# A nanobody against a PPOX class F420-dependent oxidoreductase

The target is a PPOX class F420-dependent oxidoreductase from Chloroflexota.

Target sequence: MAGHGPARFSETVRRFLEASRVPGILATVGRSGGPVTSAVWFALAGDTILVSTPAEGTKARNVRADGRVSFIVDSKERPYHGVAIEGVATIVDDADLRQWRTIARRYLGDDVSPEMRTRAESGARAIIEVVPHRVRTWNLPDTE

Starting nanobody, numbered sequentially along the chain: EVQLVESGGGLVQAGGSLRLSCVASGISISGNLQAWYRQPPGNERDWVATIPPVGSWSADSVKGRFTVSRDNAKNTLYLQMNSLEPEDTATYYCWDHKNKIWGQGTLVTVSS

A model of the two together, with the target as the first chain:
């Protein structure tokens, strides 16, 4: 009995996402119904995307009101390639900062300073969890 | 034991309606994200609809015809399917994201 998520990432897509250290672009639906984009750090968790954000920030508020999201990770060097994800997101608390630490370490490694930890601890953090339902690629092999 | 069990599938003529149910056991669906998917014969599983704690969203191919809903008291997810077309023929599956489980599926056959 397979426990795979609905939008199973191919091995090629998974490797690209796990190796990327470039901020992704998250689109949320704003209060007027228009798109709002943000550059975000992310991590891959199984078949979902995790993004850390201030719990009372615009991204968190948008997702709570309308869970539709789009998310892109691309290369910033030639040859240009990337992954685009459509999904529905939910918000979960990250009171112990476990997910924040995982995400921060991906981008900063051992450079996550005590000062950064203190800033994260001084405010409430939330995790946007994107549950994909469509994955598109360009210039990546699309294997199943 | 934790499981999802779909029911309500069957044979229906084009233009008809069906209501699918997905009953959860051993877990609560309240406050969580669930989804419906379908697998047409010989094809890959396609997204139909997603229902997070607030709101619901459907694939363009079923928008306006299918409605997903949840009854927390009955621990049951529903898919109301109206104006059915032969292209809607598929095995329909429910998914619970929190527990990472699929149902066993219920077959819907739409004849012309």
């Amino acid at each position: 009995m397979a426990g795979h998520g609905p939008a199973r990432f191919s091995e090629t897509v998974r490797r690209f996402l796990e190796a990327s250290r470039v901020p992704g672009i998250l689109a949320t639906v704003g209060r007027s119904g228009g798109p709002v984009t943000s550059a975000v750090w992310f991590a891959l968790a199984g078949d979902t995307i995790l993004v850390s954000t201030p719990a009372e920030g615009t991204k968190a508020r948008n997702v709570r009101a309308d869970g539709r999201v789009s998310f892109i990770v691309d290369s910033k060097e030639r040859p240009y390639h990337g992954v685009a994800i459509e999904g529905v997101a939910t918000i979960v608390d990250d009171a112990d900062l476990r997910q924040w630490r995982t995400i921060a370490r991906r981008y900063l490694g051992d450079d996550v300073s005590p000062e950064m930890r203190t800033r994260a601890e001084s405010g409430a953090r939330a995790i946007i969890e994107v549950v994909p339902h469509r994955v598109r690629t360009w210039n990546l092999p699309d294997t199943e | 034991e934790v499981q999802l069990v779909e029911s309500g599938g069957g044979l229906v003529q084009a233009g008809g309606s069906l209501r699918l149910s997905c009953v959860a056991s051993g877990i609560s669906i309240s406050g969580n994200l669930q989804a419906w998917y379908r697998q047409p014969p010989g094809n890959e599983r396609d997204w139909v609809a997603t229902i997070p704690p607030v709101g619901s969203w459907s694939a363009d191919s079923v928008k306006g015809r299918f409605t997903v809903s949840r009854d927390n008291a009955k621990n049951t997810l529903y898919l109301q399917m109206n104006s059915l077309e032969p292209e809607d023929t598929a095995t329909y599956y429910c998914w619970d994201h929190k527990n990472k489980i699929w149902g066993q599926g219920t077959l819907v056959t739409v004849s012309s």

All structures and binding effects described here are predicted by computation, not measured in a laboratory.

## The CDR contacts around the target's strands and N-terminus

The first design makes two substitutions, L33F and W57T, in the starting nanobody, which is the initial template. In CDR1, Leu33 rests against the target's Val88, Thr90 and Val131, while Trp57 in CDR2 covers the target's Asp66, Arg68 and Val88. The predicted effect is strongly negative, and no reliable binding orientation emerges. Crowding at position 33 or the loss of a broad ring at 57 could be responsible.

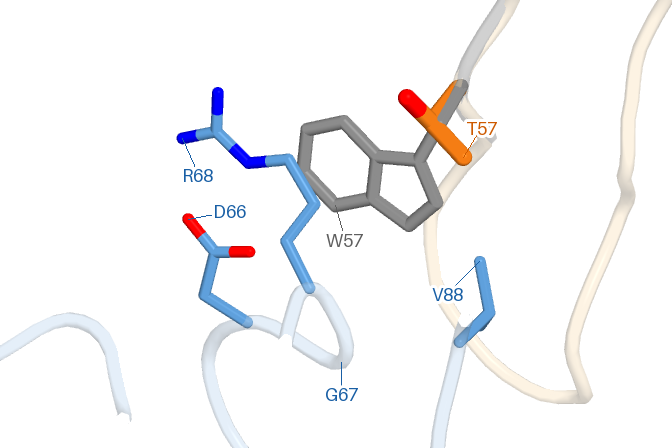
W57T is laid onto the template's pose near target Asp66, Arg68 and Val88, with the old side chain gray, the new one orange and target residues blue. These views use one predicted model apiece and draw its polar contacts as dashes; the text follows the consensus of the predictions, so the two can differ.

The next design pairs L33V, at the same strand contact, with H97R. His97 in CDR3 hydrogen-bonds to the target's Glu129 and lies against its Val131. Again the predicted effect is strongly negative, and the nanobody cannot be placed with confidence. Valine may fall short of the strands, and arginine, although complementary in charge to glutamate, may be too long for the site.

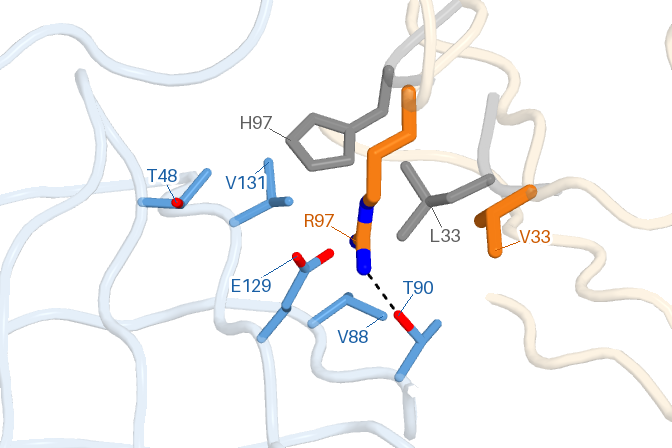
H97R and L33V are shown with target Val88, Thr90, Glu129 and Val131.

L33V is then combined with W95Y. The binder's Trp95 lies along His4, Gly5 and Pro6 near the target's N-terminus. This pair has a large negative predicted effect and leaves the complex poorly defined. Both substitutions shrink a contacting side chain, so lost nonpolar surface is a plausible cause.

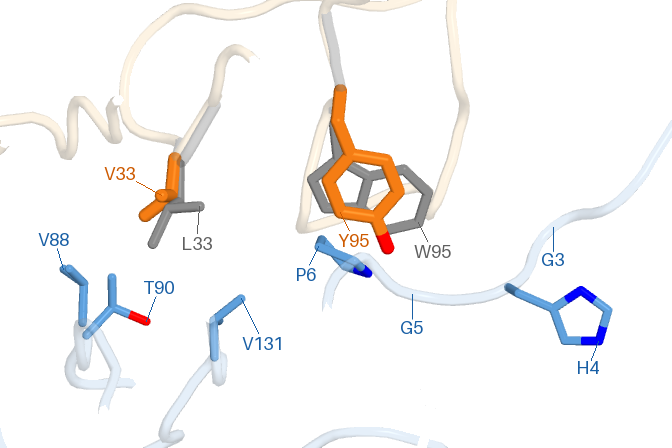
W95Y and L33V are overlaid on the template's pose beside target His4, Gly5, Pro6, Val88 and Val131.

W95L alone replaces the indole that meets those N-terminal residues with a branched aliphatic group. The predicted effect is strongly negative, with no dependable model of the complex. Hydrophobic character by itself seems insufficient here. A wide, flat ring probably suits the target's proline and the exposed backbone at its glycine.

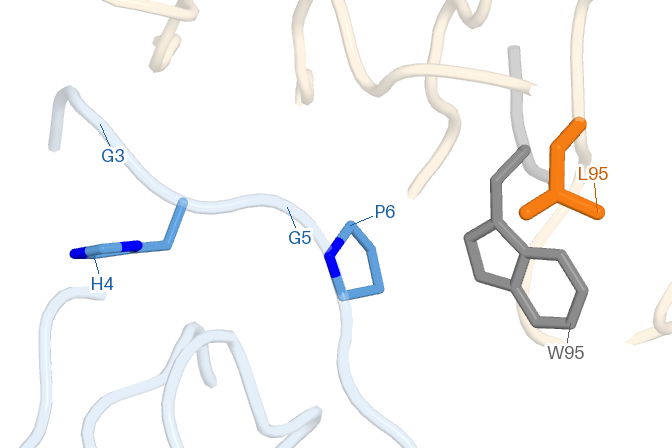
W95L is shown beside target Gly3, His4, Gly5 and Pro6.

Another CDR3 design carries H97F and K100Y. His97 supplies the hydrogen bond to target Glu129, whereas Lys100 only grazes target Gly3 and Glu129. A strongly negative predicted effect follows, so the starting sequence remains the template. The new contacts are uncertain, but phenylalanine cannot reproduce histidine's hydrogen bond, and added bulk at position 100 may also matter.

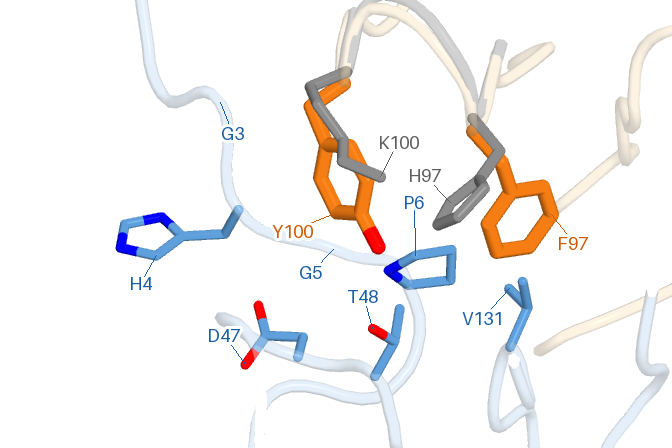
H97F and K100Y are laid onto the template's pose near target Gly3, Asp47, Thr48 and Val131.

## CDR2 and the target surface from Arg64 to Arg68

W57Y changes the binder ring that covers target Asp66, Arg68 and Val88. The predicted effect is positive, and this design becomes the template. Tyr57 keeps those partners, adds contact with target Gly67 and hydrogen-bonds to that residue's backbone. Elsewhere, the binder's Trp102 picks up target Met1. The likely advantage of tyrosine is that it preserves aromatic packing while satisfying a polar group in the target's loop.

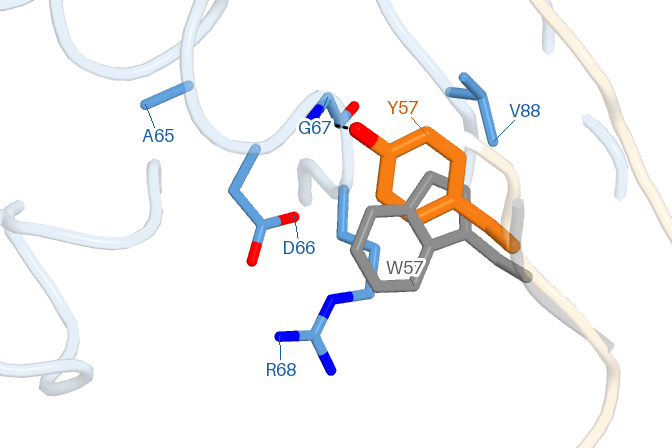
W57Y is shown with target Asp66, Gly67, Arg68 and Val88.

P52T and V54Y come next, both in CDR2. Pro52 sits against target Val88, and Val54 scarcely reaches Arg64 in a target helix. Together they have a positive predicted effect, and both pass into the template. Thr52 only brushes target Val88 and Ala89, but Tyr54 now lies against Arg64. Aromatic rings pair well with arginine's flat, charged end, which may explain the gain, although removing proline could also let the loop settle differently.

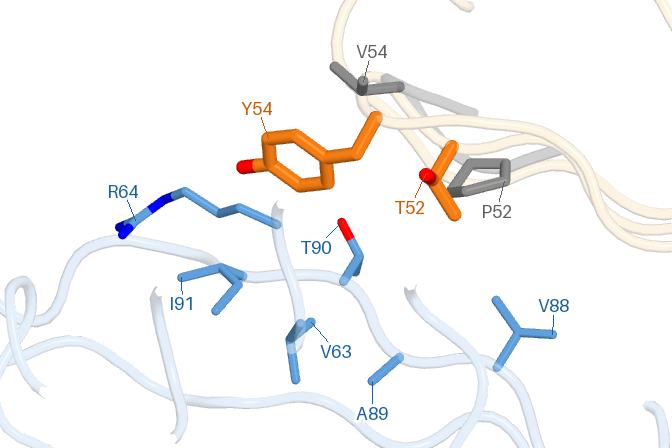
P52T and V54Y are shown near target Arg64, Val88 and Ala89.

The following design combines S58P and K100N. Ser58 has no persistent contact with the target, and Lys100 now makes only a glancing one with target Thr48. The predicted effect is positive, and the template takes up both substitutions. Neither new residue engages the target steadily, though the binder's Trp95 gains contact with target Val131. Direct contacts at the changed positions do not explain the result; stiffening of CDR2 by proline is one possibility.

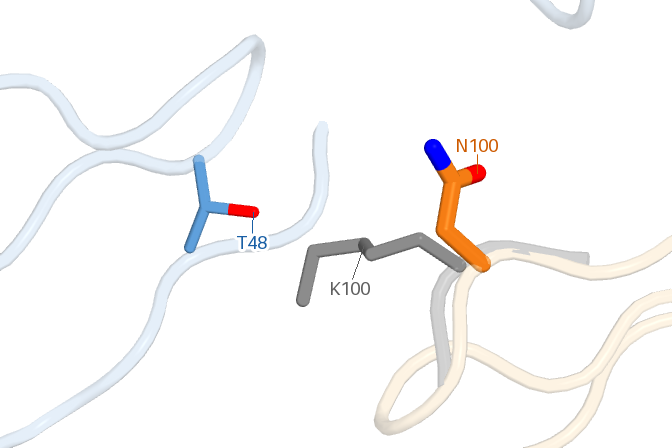
K100N is shown with target Thr48.

Y54W enlarges the binder ring that rests on target Arg64. The predicted effect is about neutral, and the template keeps Tyr54. Tryptophan retains the arginine contact and extends to target Thr90 and Ile91. Touching more residues brings no evident benefit, perhaps because either ring already supplies the useful interaction.

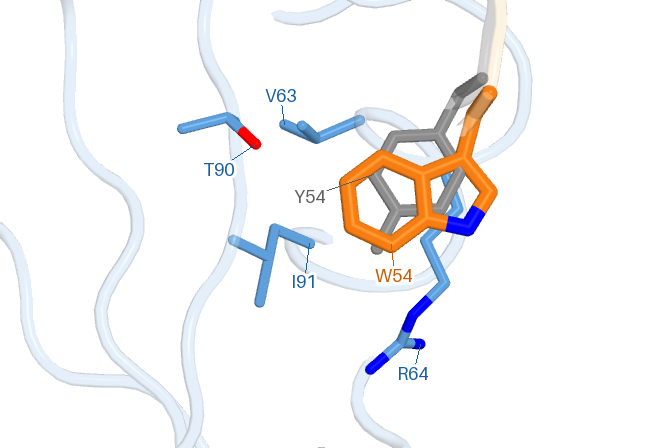
Y54W is shown among target Val63, Arg64, Thr90 and Ile91.

T52I and P53E alter two marginal contacts, those of Thr52 with target Val88 and Ala89 and of Pro53 with target Thr90. Here the predicted effect is negative. Ile52 settles against Val88, while Glu53 finds no lasting partner. Across the interface, the binder's His97 trades its hydrogen bond to target Glu129 for one to target Thr48. That exchange, or a changed loop shape without proline, may outweigh the added packing.

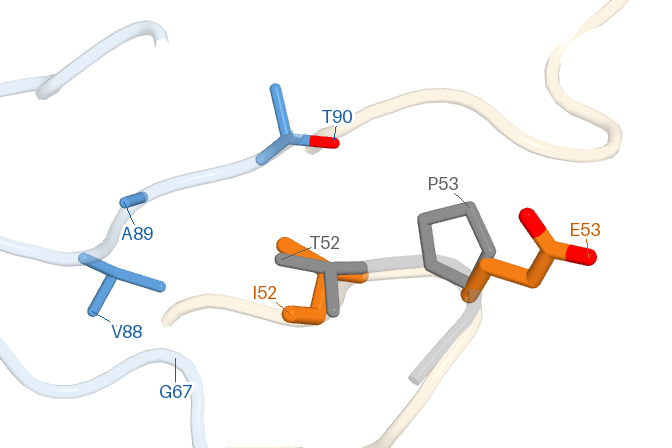
T52I and P53E are shown near target Val88, Ala89 and Thr90.

Y54N and Y57K replace both CDR2 tyrosines, one lying on target Arg64 and the other on target Val88 and the loop from Asp66 to Arg68. The predicted effect is negative and large, and no trustworthy arrangement of the two proteins is found. Losing both rings probably removes much of the packing on this side, and lysine brings a positive charge near Arg68.

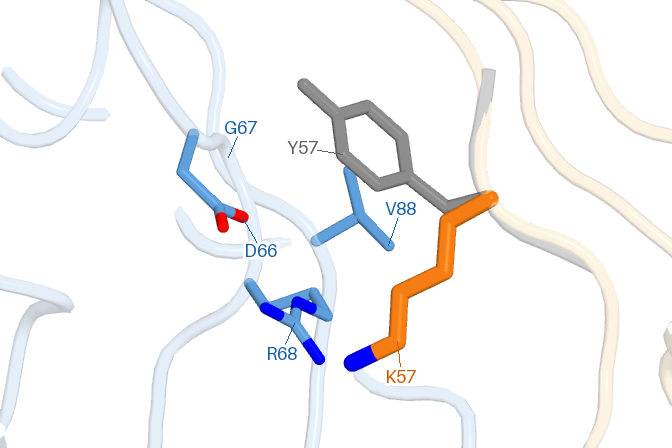
Y57K is overlaid on the template's pose beside target Asp66, Gly67, Arg68 and Val88.

T50I is paired with Y57F. The binder's Thr50 touches target Val88, and Tyr57 holds the hydrogen bond to the backbone of target Gly67. The pair's predicted effect is negative. Ile50 and Phe57 keep the same packing partners, and the binder's Thr52 gains target Thr90, but the hydrogen bond disappears. This suggests that the tyrosine hydroxyl is useful, although a cost from isoleucine cannot be excluded.

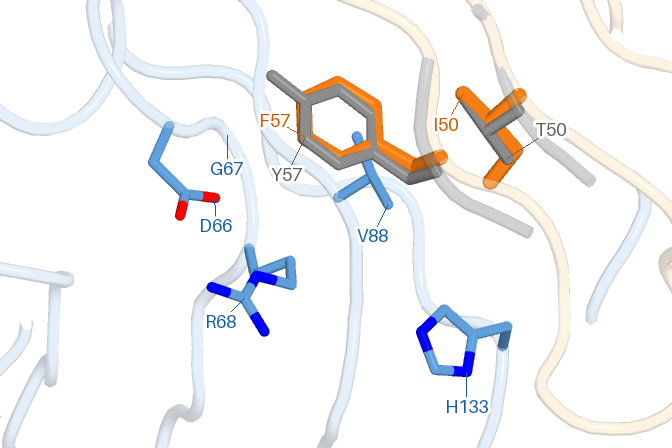
Y57F and T50I are shown with target Asp66, Gly67, Arg68, Val88 and His133.

## The strand face and its flanking contacts

L33F returns, now with Y54K. In the current template, Leu33 meets target Thr90 and Val131, and Tyr54 leans on target Arg64. The predicted effect is strongly negative. Phe33 contacts both strand residues and target Val88, but Lys54 has no stable partner, and the binder's His97 again switches its hydrogen bond from target Glu129 to Thr48. Lysine may be repelled by Arg64, while phenylalanine may be too bulky for the nanobody to seat as before.

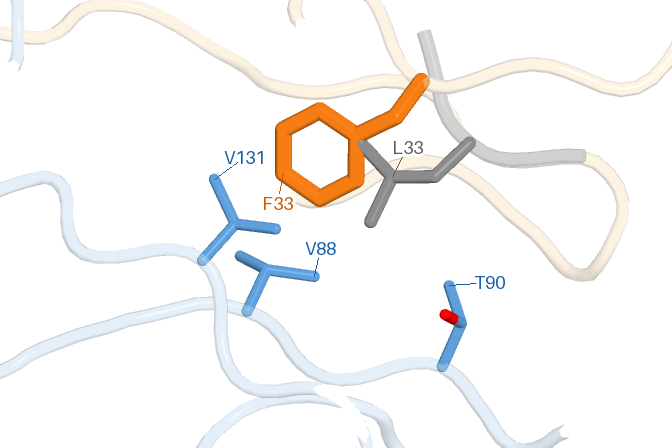
L33F is shown against target Val88, Thr90 and Val131.

P53Q and Y57K remove a light contact with target Thr90 and the ring bonded to target Gly67, respectively. This design also has a strongly negative predicted effect, and its binding geometry is unresolved even though Tyr54 remains. Both designs containing Lys57 behave this way, which casts suspicion on the lysine without isolating it.

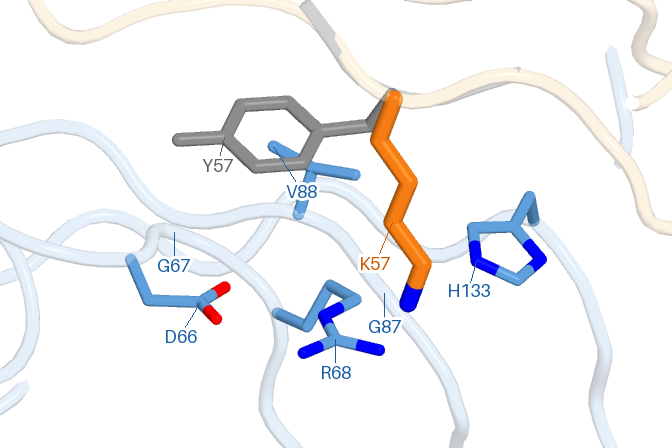
Y57K is laid onto the template's pose near target Asp66, Gly67, Arg68, Val88 and His133.

L33T and Y54M replace the leucine over target Thr90 and Val131 and the tyrosine beside target Arg64. Their predicted effect is negative. Thr33 only skims the strands, and Met54 lies on target Val63 and Thr90 instead of Arg64. The binder's His97 once more bonds to target Thr48 in place of Glu129. Thinner packing at position 33 and the lost arginine contact could both contribute.

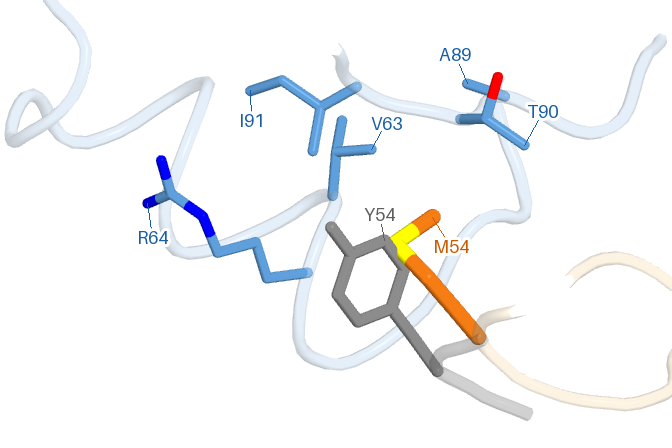
Y54M is shown with target Val63, Arg64 and Thr90.

Y54H and H97Y act on separate parts of the interface. Tyr54 contacts target Arg64, while His97 lies against target Thr48 and Val131 and bonds to Glu129. The predicted effect is strongly negative, and the nanobody shifts on the target. Tyr97 now meets target Arg8 and Asp47, with hydrogen bonds to Arg8 and the backbone of Phe9, and His54 moves to target Val92 and Glu129. The binder's Leu33, Thr50 and Tyr57 lose their respective contacts with target Thr90, Val88 and Asp66. Tyrosine may not fit the histidine site, and the new bonds apparently fail to compensate.

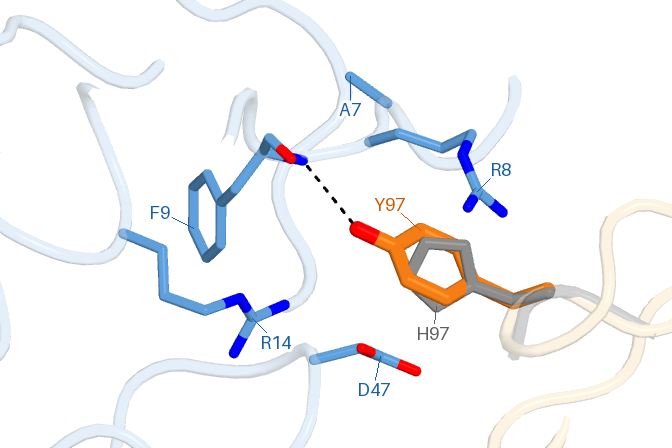
H97Y is shown near target Arg8, Phe9 and Asp47, with the template laid onto the new pose.

Y54Q and Y57N put amides in place of the binder rings on target Arg64 and the loop around target Gly67. The predicted effect is negative, leaving the template unchanged. Gln54 keeps Arg64 and hydrogen-bonds to target Thr90 and the backbone of Ile91. Asn57 bonds to target Asp66 and the Gly67 backbone but loses Val88, and the binder's His97 exchanges target Glu129 for Thr48. Polar groups must shed water to bond at an interface, so the added hydrogen bonds may not repay the lost aromatic packing.

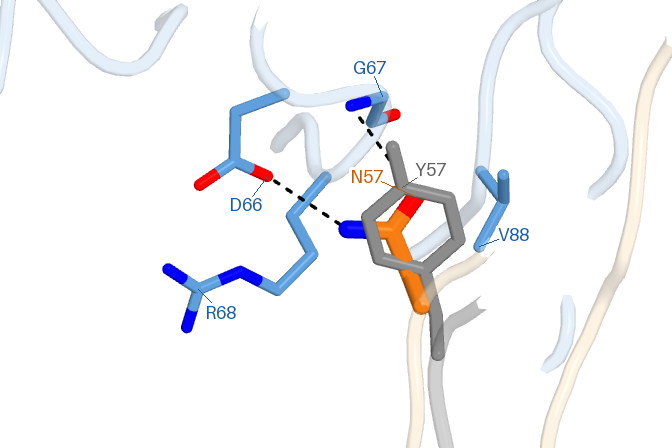
Y57N is shown with target Asp66, Gly67, Arg68 and Val88.

## The whole interface

The best design is the template carrying P52T, V54Y, W57Y, S58P and K100N. Relative to the starting nanobody, the combined predicted effect is strongly positive, and the interface is modelled with confidence.

Final nanobody: EVQLVESGGGLVQAGGSLRLSCVASGISISGNLQAWYRQPPGNERDWVATITPYGSYPADSVKGRFTVSRDNAKNTLYLQMNSLEPEDTATYYCWDHKNNIWGQGTLVTVSS

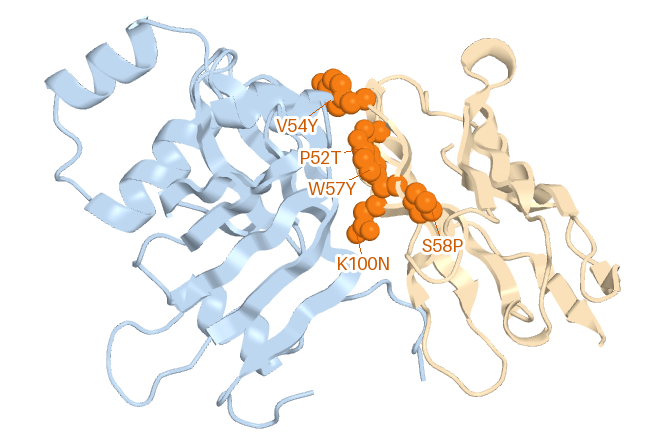
The final complex is shown with the target pale blue, the binder pale orange and the side chains that differ from the start as orange spheres.

The predictions favor a binder with aromatic residues around a closely fitted contact on the target's strands. There, the medium-sized, nonpolar Leu33 meets target Thr90 and Val131, and Thr50 meets target Val88. His97 adds a compact ring that hydrogen-bonds to target Glu129. Every replacement at these three positions fares worse, though always alongside another substitution. Position 95 favors tryptophan, which lies on target Val131 in the final model. From the framework, Tyr37 and Trp102 contact target Pro6, and Trp47 contacts target His133; alternatives to these are untested.

In CDR2, the predictions favor tyrosine at 57, combining a ring against the target's loop with a hydrogen bond to its Gly67 backbone, and tyrosine or tryptophan at 54 against target Arg64. Thr52, Pro58 and Asn100 belong to favorable pairs, but their individual contributions are unknown.

The same predictions argue against shrinking Trp95, resizing Leu33, placing lysine at 54 or 57 near the target's arginines, or exchanging both CDR2 rings for amides. Designs that move the His97 hydrogen bond away from target Glu129 are consistently disfavored, even when they gain contacts elsewhere.